A lone histidine stood out among the residues of the largely helical binding site on the target, an HPt domain-containing protein from Selenomonas. Around it lay lysines, threonines and nonpolar side chains. All structures here were computed, and every verdict on binding came from prediction rather than measurement.

Target sequence: MEQLEIKQILSDAGTDYNKGLERFMGNVALYHKFLLKFLDDSSFAKFKESFAASDMEQAAKSVHTLKGTAGNLSLMSLFTAADEMVQALRVGKSSQETGPLAEQVEKVYNETCEAIRKTIK

Starting antibody Fv: VH: EVQLVESGGGLVKPGGSLRLSCAASGFTFSKYYMHWVRQTPEKRLEWVATIDEDGEYTYFPDSVKGRFTISRDNAKNSLYLQMNSLRAEDTAVYYCARLLDIFPGPDDDLNDVWGQGTTVTVSS VL: DIVMTQTPLSLSVTPGQPASISCKSSQRDDDGYVVGNVNWYLQKPGQSPQLLIYYDIDRASGVPDRFSGSGSGTDFTLKISRVEAEDVGVYYCMQSQLISYTFGGGTKVEIK

Predicted structure:
């Protein structure tokens, strides 16, 4: 798959591709290698499990890690969704407020990962 | 049990060259990015090199780019730093490091590994 | 190019008292860069640096709970709730960009 096609797929899913590539010193193959490694990241799964168990200390740690990892790869839609959850948990917002944020994190996580998987072809 | 041991430091004149070595043990060396970090006499820490798992990609800050080369031999569990065109400001303790995995996984121990350091002095 | 500005340069602390160290990233707001992978290190006298905090807030294995990290945006803080004699040394923040790293200038902590 050509680099321009990959860039379009990722950008449509909320990745700032040019900024991500810049963080990897312009090395296209390296940036794509790290995007693929993100598919093995466990932070979302840990967040989902701990949030469902009402372990808010662990949920906050896991979504904070997800936010940081997403930001380093310039997965900006995911970064934004994770950051909103981080802030809500930090101030102790109710389940009525955090539930929709958790759904948003999951939705954007799945969209981001699906976009990355499309680039493997 | 996890250990990094540096060697090869010494005194060298400006413009000279020196090769540092790092022996790794207690972990699967070939699965990790490896790094060199130096500490100046003023106690500042400066990252100087990164190499990926198989040695295909290497990275350097502008201060050493073009003068330093990082390499690895996974069969020998060894990391190397070749330093050329040395300057007085390269005087430092050089650490071999395995910095924390960039993606949290099911690893049991989320921690860095640092060697003891080897001293490089660049002086007339 | 990121600069990590660490303050204060040194602290002299009475045993049992709290200490706070600040680290500020020069990452520009308008660049869209993300800040969130700040680690904290302690280098005890005669030793290599050791990891205390990773990903801004998570304690490394074996680190006592009197150490805590916090931060948002470009501002990060390490707190020691009660300083003990074994906490003496130089503290460094570090921002990770996956393959490259930027350290703060260090904060020397001494016991009064």
């Amino acid at each position: 798959m050509e680099q321009l096609e990959i860039k379009q797929i990722l950008s449509d899913a909320g990745t700032d591709y040019n900024k991500g590539l810049e963080r990897f010193m312009g090395n296209v193959a390296l940036y794509h290698k790290f995007l693929l490694k993100f598919l093995d990241d466990s932070s979302f799964a840990k967040f989902k499990e701990s949030f469902a168990a009402s372990d808010m200390e662990q949920a906050a740690k896991s979504v904070h890690t997800l936010k940081g990892t997403a930001g380093n790869l310039s997965l900006m839609s995911l970064f934004t969704a994770a950051d909103e959850m981080v802030q809500a948990l930090r101030v102790g917002k109710s389940s009525q407020e955090t539930g929709p944020l958790a759904e948003q994190v999951e939705k954007v996580y799945n969209e981001t990962c699906e976009a990355i998987r499309k680039t493997i072809k | 049990e996890v250990q990094l041991v540096e060697s090869g430091g010494g005194l060298v004149k400006p413009g000279g060259s020196l090769r540092l070595s790092c022996a790794a043990s207690g972990f699967t060396f070939s699965k990790y990015y490896m790094h060199w970090v130096r500490q100046t006499p003023e106690k500042r820490l400066e990252w100087v090199a990164t190499i990926d798992e198989d040695g295909e990609y290497t990275y350097f800050p502008d201060s050493v780019k073009g003068r330093f080369t990082i390499s690895r031999d996974n069969a020998k569990n060894s990391l190397y730093l070749q330093m050329n065109s040395l300057r007085a400001e390269d005087t430092a303790v050089y650490y071999c490091a395995r910095l924390l995995d960039i993606f949290p996984g099911p690893d049991d121990d989320l921690n860095d590994v640092w060697g003891q350091g080897t001293t490089v002095t660049v002086s007339s | 190019d990121i600069v990590m500005t660490q303050t204060p340069l040194s602290l002299s602390v009475t045993p049992g008292q709290p200490a706070s160290i600040s680290c500020k990233s020069s990452q520009r707001d308008d660049d869209g860069y993300v800040v969130g992978n700040v680690n904290w290190y302690l280098q005890k006298p005669g030793q290599s640096p050791q990891l205390l905090i990773y990903y801004d807030i998570d304690r490394a294995s074996g680190v006592p709970d009197r150490f805590s990290g916090s931060g948002s945006g470009t501002d990060f803080t390490l707190k020691i709730s009660r300083v003990e004699a074994e906490d003496v040394g130089v503290y460094y923040c570090m921002q990770s960009q996956l393959i490259s790293y930027t350290f703060g200038g260090g904060t020397k902590v001494e016991i009064k």

Binder residues are marked HC or LC for the heavy or light chain and numbered sequentially along each. Unmarked residues are the target's.

The first trial, LC D56E, lengthened a CDR-L2 aspartate that lay against His64 and hydrogen-bonded to it. Compared with the starting design, it produced equivalent predicted binding and was not kept. The glutamate found no stable partner, but LC Tyr33 reached Arg23 and Phe79, which may have compensated.

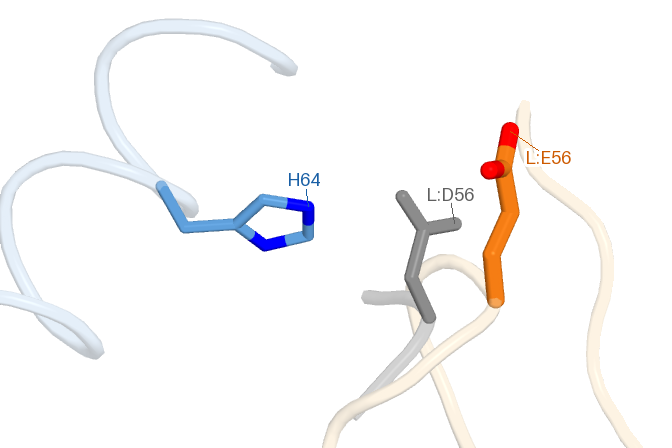
LC D56E beside His64, with the old side chain gray, the new one orange and the target blue. Here and below, any dashes link polar atoms that lie close in one sampled model; a bond that most other predictions lack is treated as absent in the text.

HC Y33D replaced a CDR-H1 tyrosine that rested on Phe34. This substitution tended to improve modelled binding and gave the new working design. The aspartate only grazed Lys37, and HC Glu53 lost its salt bridge to that lysine. An acid may suit the positive surroundings, but the contacts alone did not explain the gain.

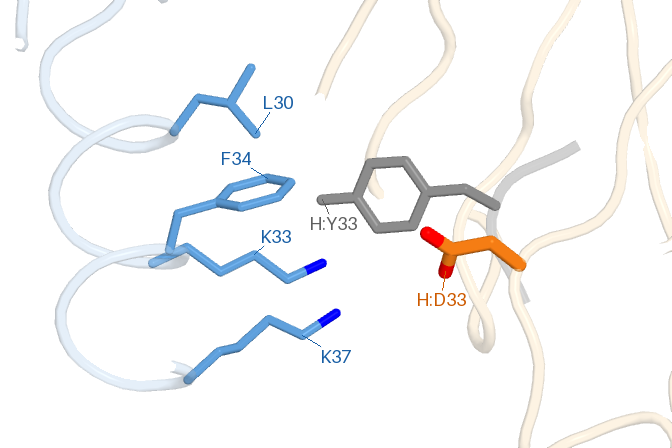
HC Y33D with Leu30, Lys33, Phe34 and Lys37.

HC P104Q changed a CDR-H3 proline that made a backbone hydrogen bond with Ser42. The variant was predicted to gain affinity and was carried forward. Glutamine made backbone hydrogen bonds with Asp41 and Ser42, bonded to Ser43 and leaned on Lys46, which HC Gly105 also engaged. Unlike proline, glutamine offers a backbone NH and a polar side chain, probably a better match for this polar patch.

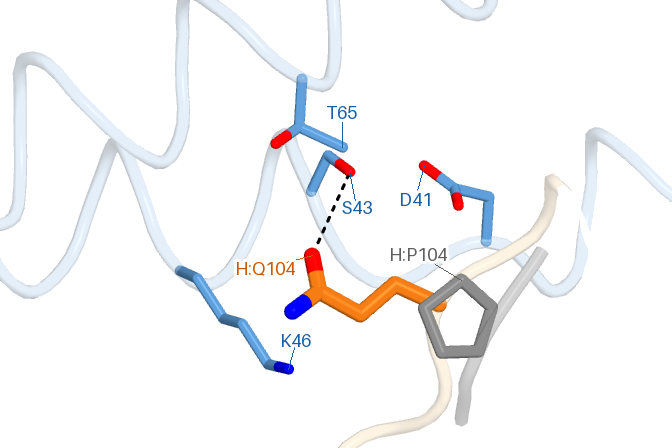
HC P104Q with Asp41, Ser43, Lys46 and Thr65.

LC V35N altered a CDR-L1 valine seated against Gly71 and Asn72. The modelled complex was far looser than with the working design, so valine stayed. Asparagine held no lasting contact, and LC Asp56 and LC Ile57 let go of His64 and Lys61, respectively. A compact nonpolar side chain here may help seat the neighbouring loop as well.

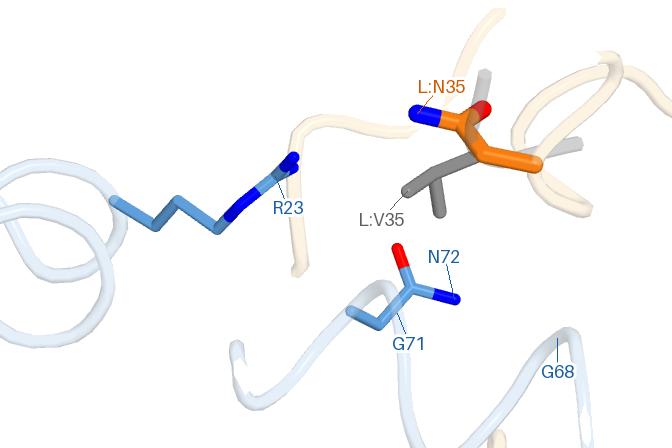
LC V35N with Arg23, Gly68, Gly71 and Asn72.

HC F103Q replaced a CDR-H3 ring nestled among Phe34, Lys37, Phe38, Asp41, Thr69 and Leu73. Against the working design, it produced much looser predicted binding and was dropped. Glutamine merely brushed Phe34, Lys37 and Leu73, while HC Gln104 and HC Gly105 lost backbone hydrogen bonds. A polar amide was probably a poor filling for this largely hydrophobic pocket.

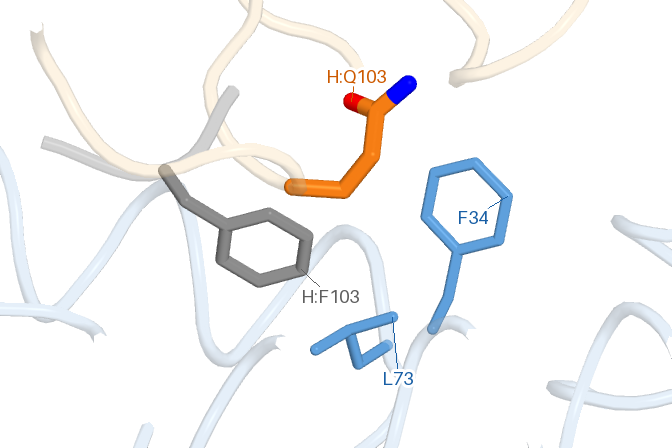
HC F103Q with Phe34 and Leu73, the old binder overlaid on the new pose.

HC D107N neutralised a CDR-H3 aspartate in marginal contact with Lys46. It tended to leave computed binding alone and was not adopted. Asparagine made no persistent contact, suggesting that this peripheral charge contributed little.

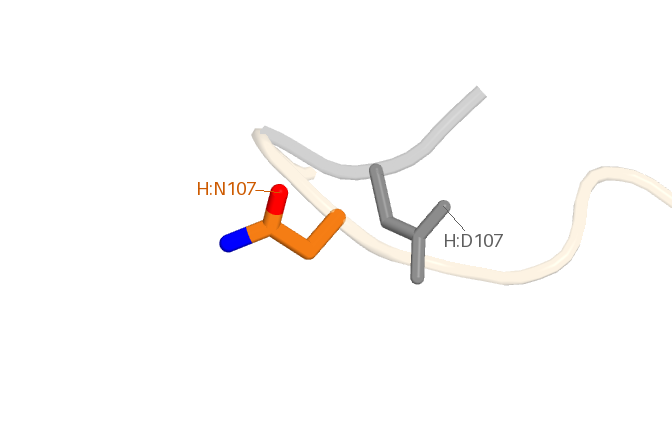
HC D107N, with no target residue near enough to draw.

HC F103H put histidine in place of the phenylalanine that touched Phe34, Phe38, Leu73 and their neighbours. The variant was predicted to lose a great deal of affinity, and phenylalanine remained. Histidine packed only against Phe34, and the same backbone bonds disappeared as with glutamine. A smaller, more polar ring apparently could not anchor the loop.

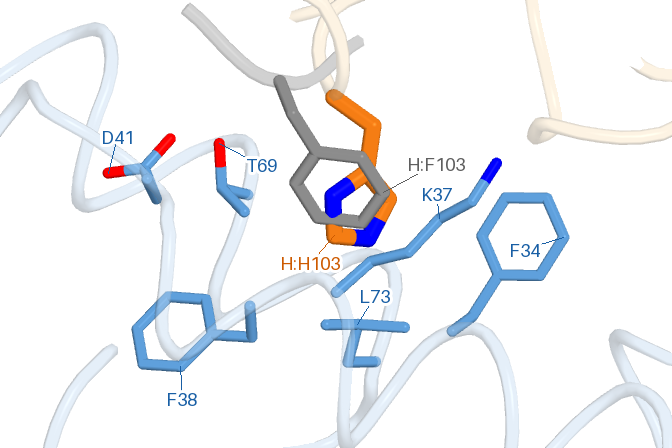
HC F103H with Phe34, Lys37, Phe38, Asp41, Thr69 and Leu73.

LC N37F enlarged a CDR-L1 asparagine that only just reached Asn72. The complex was predicted to be tighter, and the substitution joined the working design. The ring lay across Thr65, Gly68 and Thr69, and LC Gly36 gained a backbone hydrogen bond to Asn72. Lacking a side chain, Gly68 probably left room for a flat ring on the helix. That packing seemed to outweigh the loss of bonds from HC Gly105 and HC Asp108 to Lys46.

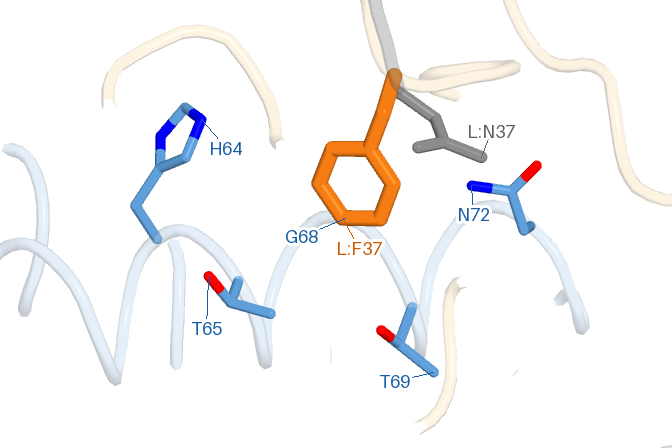
LC N37F with His64, Thr65, Gly68, Thr69 and Asn72.

HC I102A trimmed a CDR-H3 isoleucine that skimmed Asp41, Thr69 and Asn72. It produced predicted binding equivalent to that of the working design, which stood. Alanine still grazed Asp41 and Thr69, so the extra bulk had probably done little.

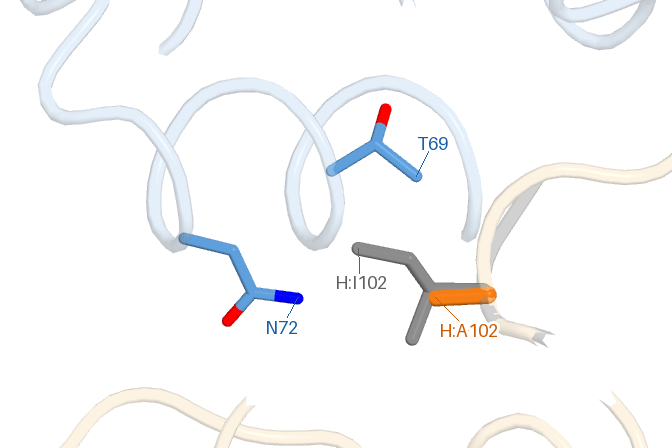
HC I102A with Thr69 and Asn72.

HC F103I exchanged the ring in the pocket around Phe34, Phe38 and Leu73 for a branched aliphatic side chain. This tended to leave modelled binding unchanged, and phenylalanine was retained. Isoleucine packed against Lys37, Phe38 and Asp41, although the remaining pocket contacts and some hydrogen bonds elsewhere were lost. Set beside glutamine and histidine, it suggested that hydrophobicity mattered more than aromaticity.

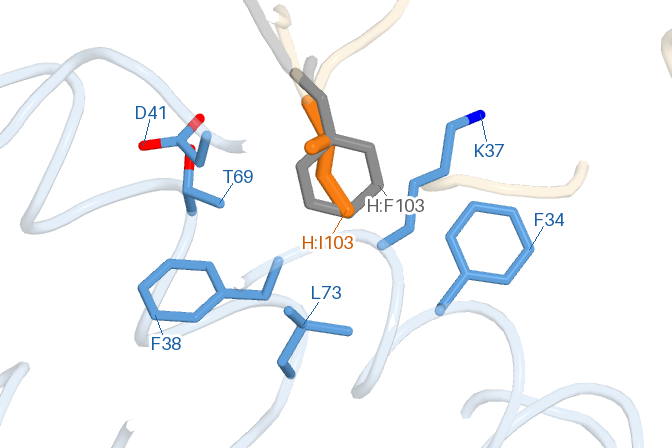
HC F103I with Phe34, Lys37, Phe38, Asp41, Thr69 and Leu73.

LC Q97T shortened a CDR-L3 glutamine that lightly touched Asn72. The variant was expected to match the working design in affinity and was set aside. Threonine touched Asn72 just as lightly. Gains elsewhere, including a salt bridge from LC Asp29 to Arg23, may have balanced LC Phe37 slipping off Thr69.

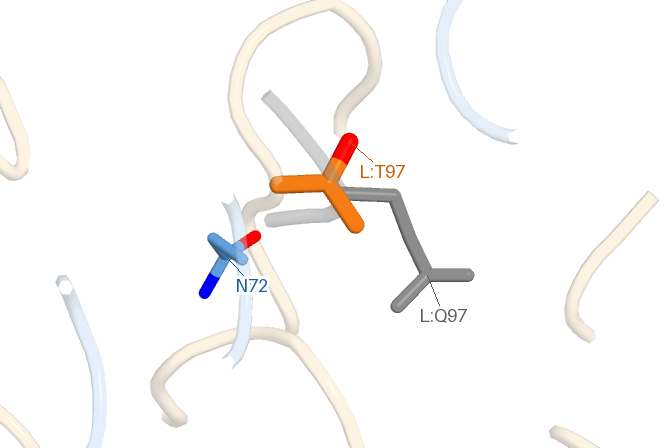
LC Q97T with Asn72.

HC G105S gave a small side chain to a CDR-H3 glycine at the fringe of Ser42. The computed complex was about as tight as before, so glycine stayed. Serine brushed Ser42 and Lys46, and HC Gln104 settled against Lys46, apparently too little to matter.

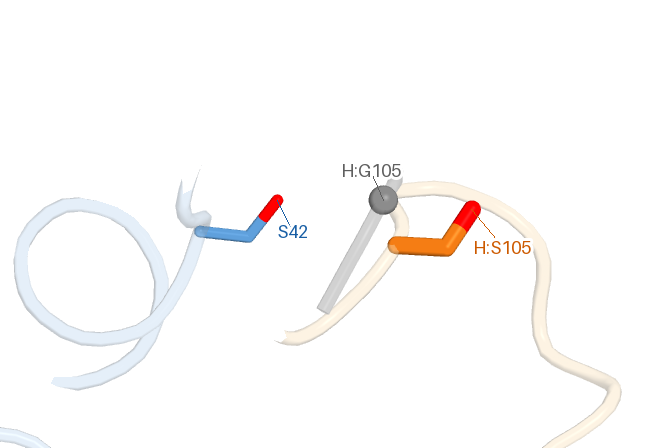
HC G105S with Ser42.

HC D101Y replaced a CDR-H3 aspartate that formed a salt bridge with Lys37. Relative to the working design, it produced similar predicted binding and was not taken up. Tyrosine lay along Lys37 while HC Glu53 took over the salt bridge, a plausible compensation.

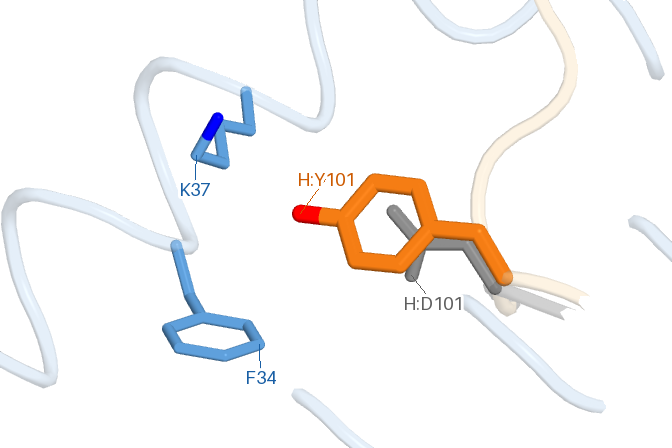
HC D101Y with Phe34 and Lys37.

HC G105Y placed a large ring at the glycine that grazed Ser42. It tended to make no difference to modelled binding and was left out. Tyrosine met Asp40, Lys37 switched from HC Asp101 to HC Glu53, and LC Gly36 lost its bond to Asn72. As with serine, the position seemed to accept a side chain without profiting from it.

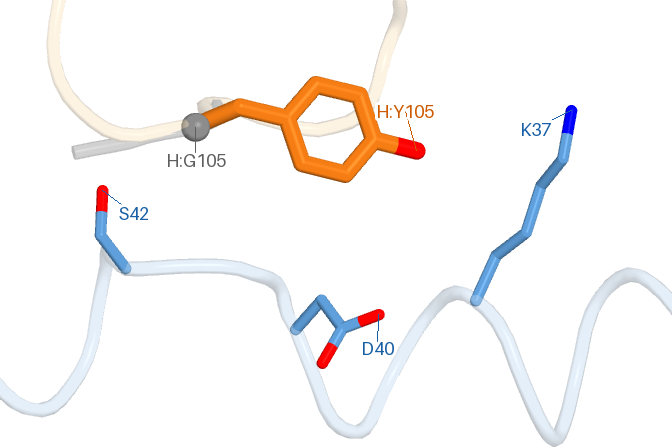
HC G105Y with Lys37, Asp40 and Ser42.

LC S96R put a long, positive side chain on a CDR-L3 position in faint contact with Asn72. The variant was predicted to keep about the same affinity, and the working design was unchanged. Arginine formed no durable contact, which probably explained its small effect. Lys37 traded HC Asp101 for HC Asp33 and HC Glu53.

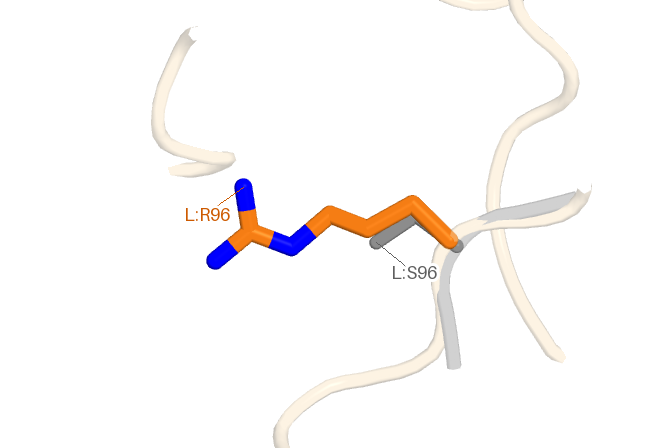
LC S96R, with no target residue near enough to draw.

The best design overall carried HC Y33D + HC P104Q + LC N37F. It was predicted to bind far better than the start, with a confidently modelled interface.

Final sequence: VH: EVQLVESGGGLVKPGGSLRLSCAASGFTFSKYDMHWVRQTPEKRLEWVATIDEDGEYTYFPDSVKGRFTISRDNAKNSLYLQMNSLRAEDTAVYYCARLLDIFQGPDDDLNDVWGQGTTVTVSS VL: DIVMTQTPLSLSVTPGQPASISCKSSQRDDDGYVVGFVNWYLQKPGQSPQLLIYYDIDRASGVPDRFSGSGSGTDFTLKISRVEAEDVGVYYCMQSQLISYTFGGGTKVEIK

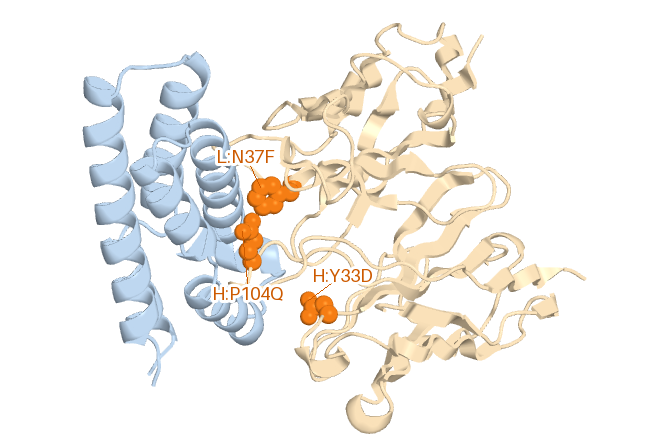
The whole final complex, with the target pale blue, the binder pale orange and the side chains that differ from the start as orange spheres.

The predictions favoured a hydrophobic anchor, phenylalanine or isoleucine, at HC 103 beside Phe38, followed by glutamine at HC 104 to hydrogen-bond with Asp41 and Ser42. They preferred a phenyl ring at LC 37 over Gly68, valine at LC 35, and aspartate rather than tyrosine at HC 33. Around this core, HC acids paired with Lys33 and Lys37, LC Leu98 and LC Ile99 covered Phe24 and Phe34, and LC Asp56 met His64. The substitutions tried at HC 101, 102, 105 and 107 and at LC 56, 96 and 97 made little difference. The choices to avoid were polar replacements at HC 103 and LC 35, where predicted binding fell sharply.